# Designing a minibinder for L-2-amino-thiazoline-4-carboxylic acid hydrolase

The target is bacterial L-2-amino-thiazoline-4-carboxylic acid hydrolase.

Target sequence: MKKPKNKFLSVVERELRAQYSADFVEKTMKKAWTRYYALVLENKDEPKAMAIHTRERIYPGIASFDALLAMEIEREKAVKILADFFRKRSTKKGNTIRKIMKIPGLYRWIPRIFAKMTPKFFGEPAGFQANFLEQSKTAVKFDMLVCPYHEICKKYGCPEIVAMFCDADDACYGNMHPRIRWMRTKTLGKGGDCCDFEVRIAGNKK

Starting binder: MSFLYEFDTDDDDDDFNIYLQLIVFAIILMGKDKGKSTDEIKKAVEPFIKHFSDKQKKYAIKVFDYFMKD

Computed backbone of the complex, before any changes:
Amino acid sequence: MKKPKNKFLSVVERELRAQYSADFVEKTMKKAWTRYYALVLENKDEPKAMAIHTRERIYPGIASFDALLAMEIEREKAVKILADFFRKRSTKKGNTIRKIMKIPGLYRWIPRIFAKMTPKFFGEPAGFQANFLEQSKTAVKFDMLVCPYHEICKKYGCPEIVAMFCDADDACYGNMHPRIRWMRTKTLGKGGDCCDFEVRIAGNKK
Amino acid sequence: MSFLYEFDTDDDDDDFNIYLQLIVFAIILMGKDKGKSTDEIKKAVEPFIKHFSDKQKKYAIKVFDYFMKD
């Protein structure tokens, strides 16, 4: 049997050690790993395309949340703890992206990268449903009508953790380059009828 | 581009993973836009990964093959 690995859970453990006693962290992480494996097992027949969302992010998110609740952390506090960890990590990723975008001309490809990546990783085989409104060399705009992060967290009774995944996108992609505009005004997790994604190159007024 | 960090690493390699995915995918898009062959696109990637460890190069090949496939 291979040693268990999950980057989300590893980050949760590291961040908890910075703030909580070793005993609390050990008990919490034991509960989180137990819950994580139960989620993976009871959903073992899910489409393979879903696993990069479910096994990598959704299940460890649910498992961490359930573990904090089992340690008698209040729901609002448990959401804030996890959201702060996830936002911190996503901000670091955003900083890395900004550094890479200093490569001359690379930013011009960002709308096309999102346009090609979205159907590949956020398509119907992975449980998403999107409506594309614009796809050009300078812009991509799409509405995500169905999102497994929203659907699965709702199924497992923790819809309040969905926002941390959505806010992570803002932290990661919101400041990629001075000429790239990242826009999203509503999300399914916050009661919207869709997640309205837009990535565009700023226009040249001259 | 957090989508491909599922590959097994012992370290938090987010910087490496982000760099690889952005560069590789951009070069693939540029090459396909210009009608370049798979071998020509693969050759265009090599300067960006030349100094990677053997493990990192194996990972880069998997990322390249995955992105080349529609």
């Amino acid at each position: 049997m291979k040693k268990p690995k999950n980057k989300f859970l590893s980050v949760v453990e590291r961040e908890l050690r910075a703030q909580y006693s070793a005993d609390f962290v050990e008990k919490t992480m034991k509960k989180a790993w137990t819950r994580y494996y139960a989620l993976v097992l009871e959903n073992k027949d899910e489409p393979k395309a879903m696993a990069i969302h479910t096994r990598e992010r959704i299940y460890p998110g649910i498992a961490s949340f359930d573990a904090l609740l089992a340690m008698e952390i209040e729901r609002e506090k448990a959401v804030k703890i996890l959201a702060d960890f996830f936002r911190k990590r996503s901000t670091k990723k955003g900083n890395t992206i900004r550094k890479i975008m200093k490569i001359p001309g690379l930013y011009r490809w960002i709308p096309r990268i999102f346009a090609k990546m979205t159907p590949k990783f956020f398509g119907e085989p992975a449980g998403f449903q999107a409506n594309f409104l614009e796809q050009s060399k300078t812009a991509v705009k799409f509405d995500m009508l169905v999102c497994p992060y929203h659907e699965i967290c709702k199924k497992y009774g923790c819809p309040e953790i969905v926002a941390m995944f959505c806010d992570a996108d803002d932290a990661c992609y919101g400041n990629m380059h001075p000429r790239i505009r990242w826009m999203r005004t509503k999300t399914l997790g916050k009661g919207g009828d869709c997640c309205d994604f837009e990535v565009r190159i700023a226009g040249n007024k001259k | 581009m957090s989508f491909l960090y599922e590959f097994d690493t012992d370290d938090d390699d987010d910087d490496f993973n982000i760099y690889l995915q952005l560069i590789v995918f951009a070069i693939i898009l540029m090459g396909k836009d210009k009608g370049k062959s798979t071998d020509e696109i693969k050759k265009a990637v090599e300067p960006f990964i030349k100094h990677f460890s053997d493990k990192q190069k194996k990972y880069a090949i998997k990322v390249f093959d995955y992105f080349m496939k529609d």

All structures and binding changes here come from a computer model judging predicted interfaces, not from measurement.

## 1. Position 19

The starting binder is the first reference, the design to beat. This mutant has tryptophan in place of Tyr19, a binder residue in helix 2 that grazes target Ile100.

It underperforms badly in silico. The model cannot place it reliably on the target. The larger ring may not fit, though no contacts are available to confirm this.

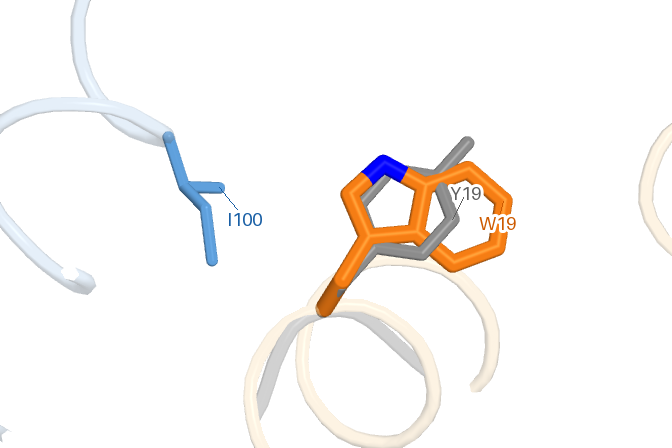
Tryptophan in place of Tyr19 near Ile100, with the old side chain gray, the new one orange and target residues blue. Dashes in these pictures mark polar contacts in a single prediction; the description keeps to bonds found in a majority of the models.

## 2. Position 18

Valine goes in place of Ile18, which rests against target Lys93, Thr96 and Ile100 from helix 2.

In silico, the mutant underperforms the reference. Val18 loses Ile100, although binder Ile23 now reaches it. One carbon shorter, valine probably covers this surface less completely.

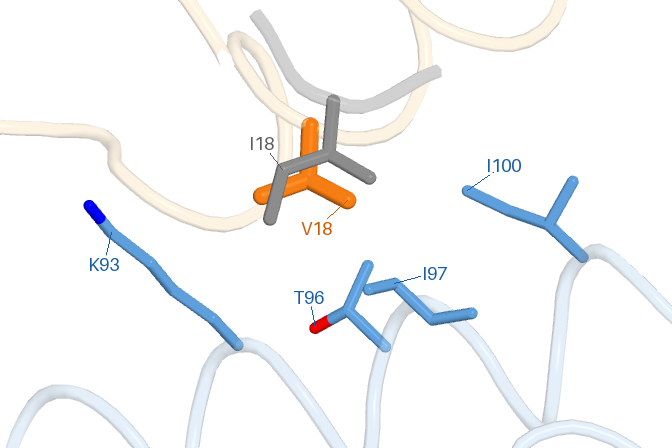
Valine in place of Ile18, with target Lys93, Thr96, Ile97 and Ile100.

## 3. Position 5

This mutant carries aspartate in place of Tyr5, a loop residue lightly touching target Glu56 and Arg57.

It underperforms in silico. Asp5 forms a salt bridge with target Lys93, and neighboring binder residues gain contacts, so the contacts do not explain the loss. Exposed salt bridges often contribute little, since water competes for both charges.

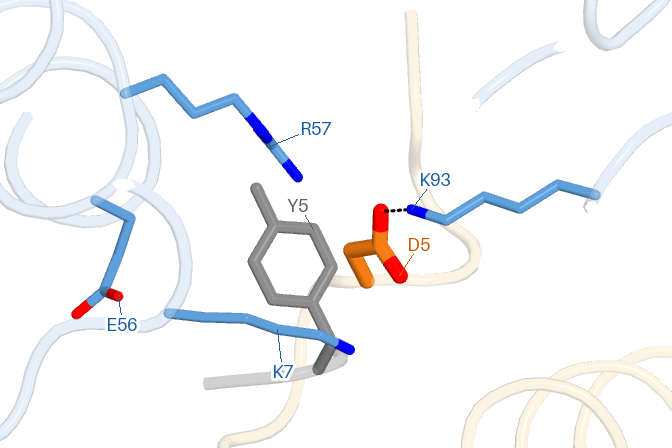
Aspartate in place of Tyr5, with target Lys7, Glu56, Arg57 and Lys93.

## 4. Position 25

Next comes lysine in place of Phe25, whose ring extends from helix 2 onto target Ile113, Lys116 and Met117.

The mutant roughly matches the reference in silico. Lys25 keeps Ile113 and Met117, and binder Ala26 gains target Trp109. Lysine's hydrocarbon stem can apparently stand in for the ring. A tie leaves the reference unchanged.

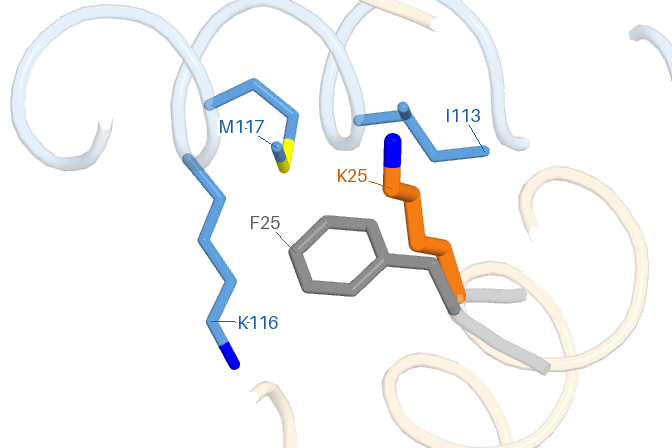
Lysine in place of Phe25, with target Ile113, Lys116 and Met117.

## 5. Positions 5 and 22

Two swaps come together: arginine in place of Tyr5 and aspartate in place of Leu22. The tyrosine skims target Glu56 and Arg57, while the leucine lies against target Ile100 and Met101.

The pair underperforms by a wide margin in silico. No dependable binding arrangement emerges. Stripping water from a carboxylate against hydrophobic residues is costly, which makes Asp22 suspect, but Arg5 may share the blame.

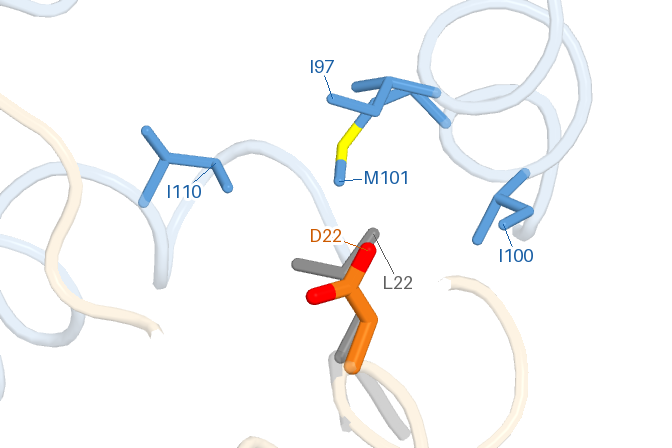
Aspartate in place of Leu22, overlaid on the earlier design's pose, with target Ile97, Ile100, Met101 and Ile110.

## 6. Position 67

Here the binder has leucine in place of Phe67, a helix 4 residue contacting target Met117, Lys120 and Phe121.

The result in silico is about even. Leu67 meets target Lys116 instead, while binder Ile23 and Ala26 pick up target Ile103 and Trp109. Such gains may offset the ring's lost contacts.

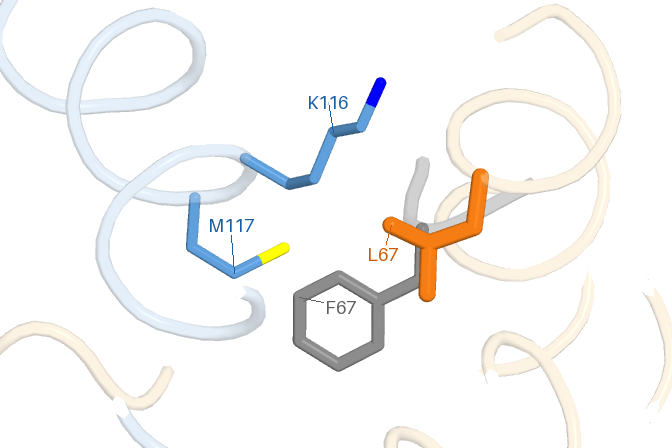
Leucine in place of Phe67, the old binder overlaid on the new pose, with target Lys116 and Met117.

## 7. Position 2

The swap is aspartate in place of Ser2, which hydrogen-bonds to target Arg57 from the N-terminal loop.

Performance in silico hardly moves. Yet Asp2 forms salt bridges with target Arg57 and Lys93 and a hydrogen bond with target Tyr173. The cost of desolvating these groups may cancel the benefit of pairing them.

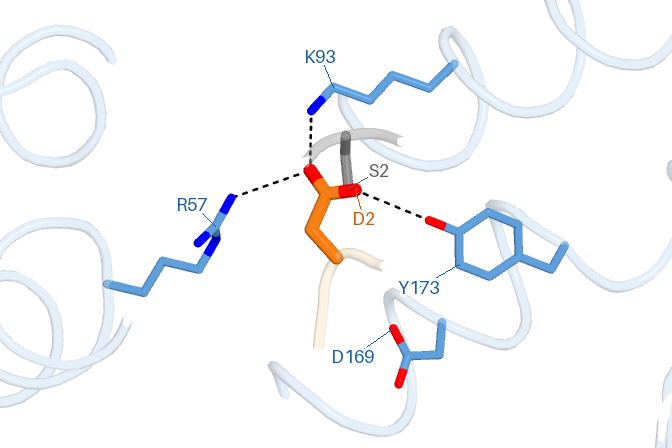
Aspartate in place of Ser2, the old binder overlaid on the new pose, with target Arg57, Lys93, Asp169 and Tyr173.

## 8. Position 25

This mutant has methionine in place of Phe25, the ring against target Ile113, Lys116 and Met117.

It outperforms the reference in silico and takes over that role. Met25 keeps only Ile113, but binder Ala26 gains target Trp109, and binder Phe3 gains target Phe142 and Trp182. A flexible side chain may let the binder settle better. Lysine is flexible too, but its charge near target Lys116 could explain why it only tied.

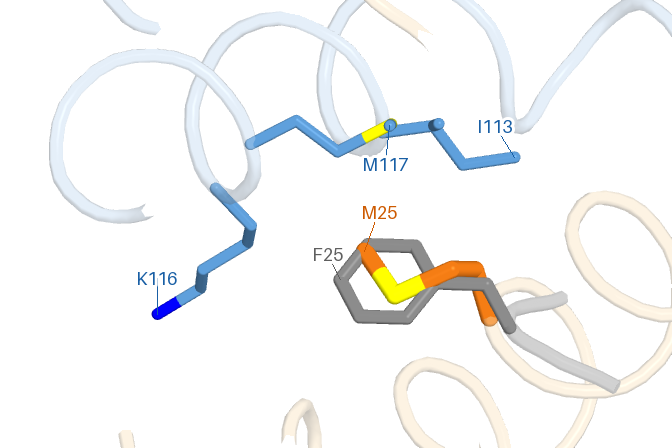
Methionine in place of Phe25, with target Ile113, Lys116 and Met117.

## 9. Position 18

With Met25 carried forward, valine again goes in place of Ile18, which still meets target Lys93, Thr96 and Ile100.

Once more the mutant underperforms in silico. This time Val18 loses Lys93, and binder Asp33 loses its salt bridge with target Arg112. Both results suggest that valine is too short to span this patch.

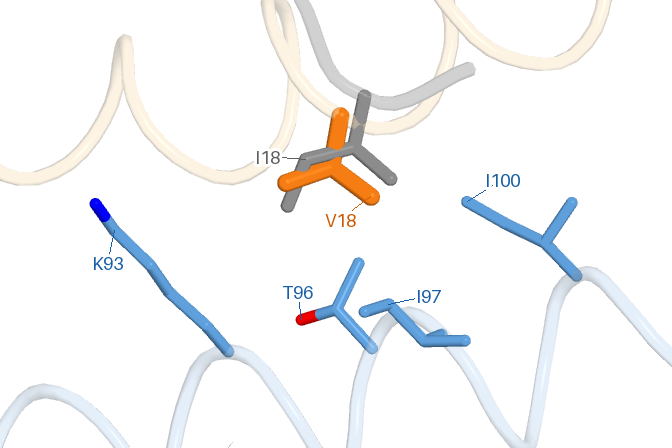
Valine in place of Ile18, alongside target Lys93, Thr96, Ile97 and Ile100.

## 10. Positions 8 and 21

Glycine in place of Asp8 accompanies tyrosine in place of Gln21. The loop aspartate has no lasting target partner, and the helix 2 glutamine just brushes target Met117.

In silico, this mutant underperforms severely. Its position on the target is uncertain. Glycine could loosen the loop or tyrosine could crowd the interface, and the two effects cannot be separated.

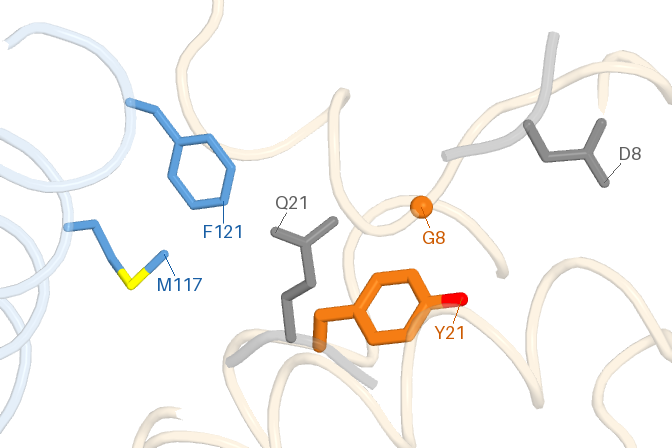
Tyrosine in place of Gln21 and glycine in place of Asp8, with target Met117 and Phe121.

## 11. Positions 29 and 66

The swaps are tyrosine in place of Leu29 and serine in place of Tyr66. Leu29 nestles against target Trp109, Arg112 and Ile113. Tyr66 contacts target Lys120 and Phe121, and its backbone hydrogen-bonds to that lysine.

The mutant underperforms heavily in silico. Tyr29 shifts to target Ile113 and Lys116, while Ser66 only grazes Lys120. Binder Ala26 loses Trp109, and binder Asp33 loses Arg112. Two hydrophobic patches appear weakened at once, so neither swap can be singled out.

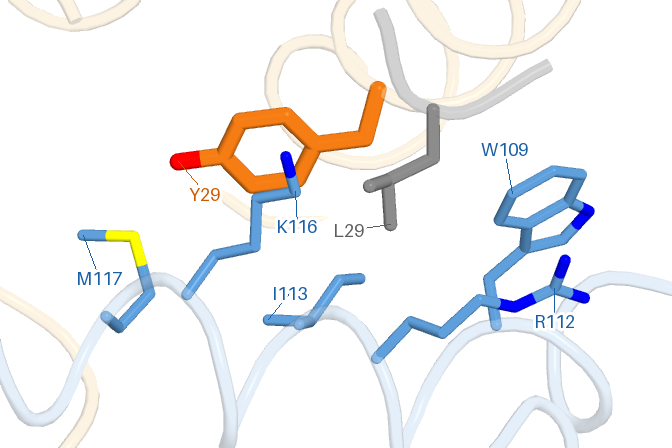
Tyrosine in place of Leu29, with target Trp109, Arg112, Ile113, Lys116 and Met117.

## 12. Position 10

Glutamate goes in place of Asp10, a helix 1 residue now in marginal contact with target Lys7.

The two designs perform about equally in silico. Glu10 keeps both the charge and the faint contact, so length seems unimportant here.

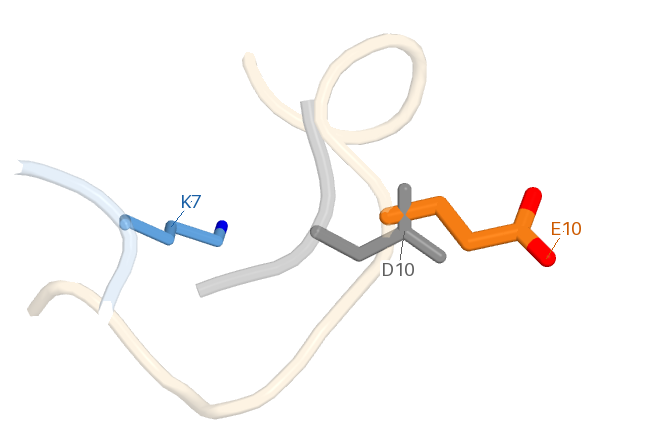
Glutamate in place of Asp10, near target Lys7.

## 13. Positions 1 and 22

This mutant combines alanine in place of Met1 with lysine in place of Leu22. Met1 lies against target Phe122 and Tyr149, and its backbone hydrogen-bonds to target Phe165 and Asp169. Leu22 covers target Ile100 and Met101.

Together the swaps underperform in silico. The binder docks differently, with Ala1 only skimming Phe122 and Asp169 and Lys22 lacking a stable partner. Losing either hydrophobic anchor could be responsible.

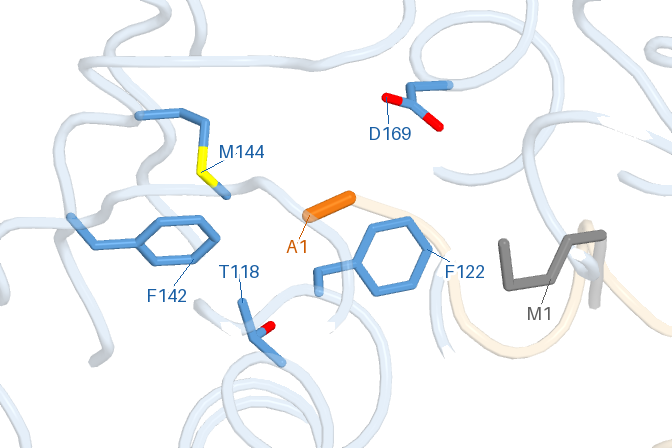
Alanine in place of Met1, the old binder overlaid on the new pose, with target Thr118, Phe122, Phe142, Met144 and Asp169.

## 14. Position 23

The binder receives leucine in place of Ile23, which lightly touches target Ile103 and Leu106 from helix 2.

This swap underperforms in silico. Leu23 holds neither contact, although binder Leu22 gains target Ile97. The isomers are equally large, so where the side chain branches probably matters.

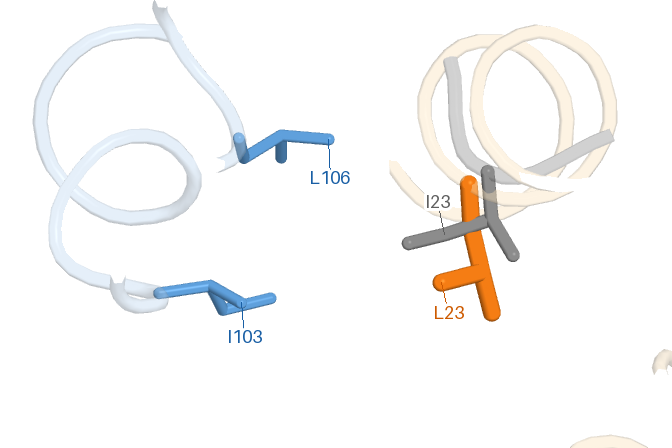
Leucine in place of Ile23, with target Ile103 and Leu106.

## 15. Positions 15 and 47

Proline in place of Asp15 comes with asparagine in place of Pro47. Asp15, early in helix 2, leans on target Thr96 and hydrogen-bonds to it. Pro47, in helix 3, has no regular target contact.

The mutant outperforms in silico, and both swaps enter the reference. Pro15 only grazes target Thr96 and Ile100, and Asn47 stays off the interface. Binder Tyr19 gains target Ile103, and binder Asp13 pairs with target Lys7 and Arg89, while binder Glu6 and Asp14 lose salt bridges.

Proline often suits a helix's first turn but strains its middle, so either swap might improve the binder's shape. Neither is tested alone.

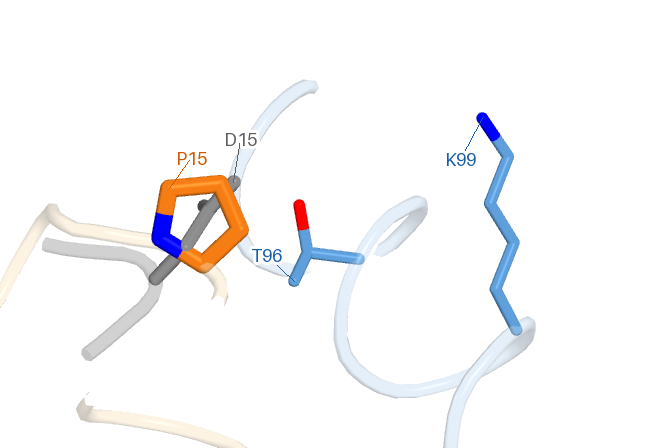
Proline in place of Asp15, with target Thr96 and Lys99.

## 16. Position 5

Phenylalanine goes in place of Tyr5, which has no persistent target contact in the new reference.

In silico, the mutant is roughly level. Phe5 also finds no partner, while binder Leu4 gains target Phe122 and binder Phe3 loses target Phe114 and Phe142. The hydroxyl appears dispensable.

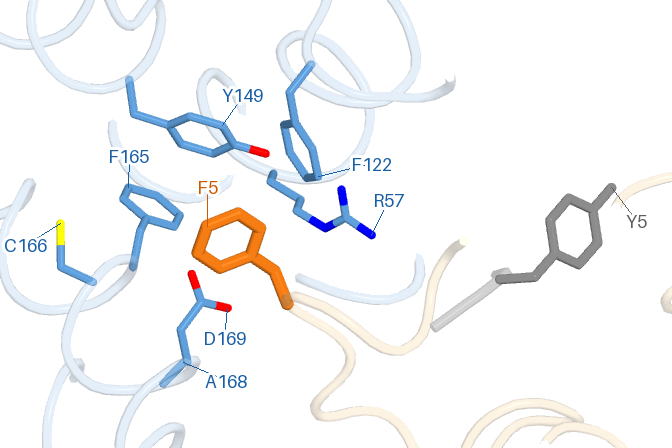
Phenylalanine in place of Tyr5, the old binder overlaid on the new pose, with target Arg57, Phe122, Tyr149 and Asp169 among the residues drawn.

## 17. Positions 18 and 30

This mutant has leucine in place of Ile18 and glutamate in place of Met30. Ile18 now contacts target Thr96 and Ile100, and Met30 rests on target Trp109.

Little changes in silico, so the reference stands. Leu18 adds target Lys93 and Ile97, and Glu30 stays against Trp109. Leucine seems to have the reach valine lacks, though one swap's gain could hide the other's loss.

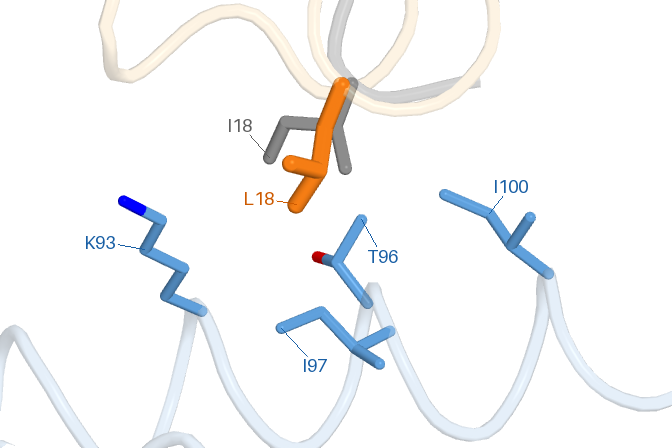
Leucine in place of Ile18, with target Lys93, Thr96, Ile97 and Ile100.

## What this target wants

The best design is mutant 15, which carries Pro15, Met25 and Asn47. It far outperforms the starting binder in silico, and its interface is predicted with confidence.

Final binder: MSFLYEFDTDDDDDPFNIYLQLIVMAIILMGKDKGKSTDEIKKAVENFIKHFSDKQKKYAIKVFDYFMKD

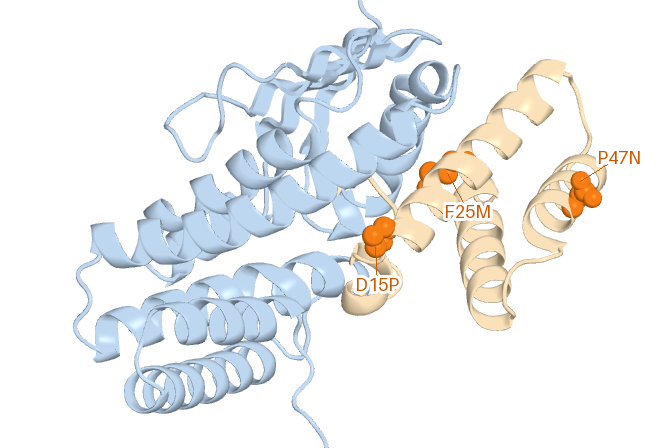
The final complex, with the target pale blue, the binder pale orange and side chains that differ from the start as orange spheres.

The predictions favor a hydrophobic face on binder helix 2. Toward target Ile100, Met101 and Leu106, they favor isoleucine or possibly leucine at 18, tyrosine at 19, leucine at 22 and isoleucine at 23. Methionine does best at 25, against target Ile113 and Met117, while binder Ala26, Leu29 and Met30 gather around target Trp109.

Both ends of the binder also contribute. Met1 and Phe3 occupy an aromatic pocket that includes target Phe122 and Phe197, although Phe3 itself is never swapped. Binder Tyr66 and Phe67 cover target Met117, with leucine tolerated at 67. At the edges, binder Asp13 and Asp33 complement basic target residues, but extra salt bridges bring no dependable predicted gain.

The predictions disfavor valine at 18, tryptophan at 19, leucine at 23 and aspartate at 5. On the weaker evidence of paired swaps, they also discourage charge at 22, bulky rings at 21 and 29, and small side chains at 1 and 66.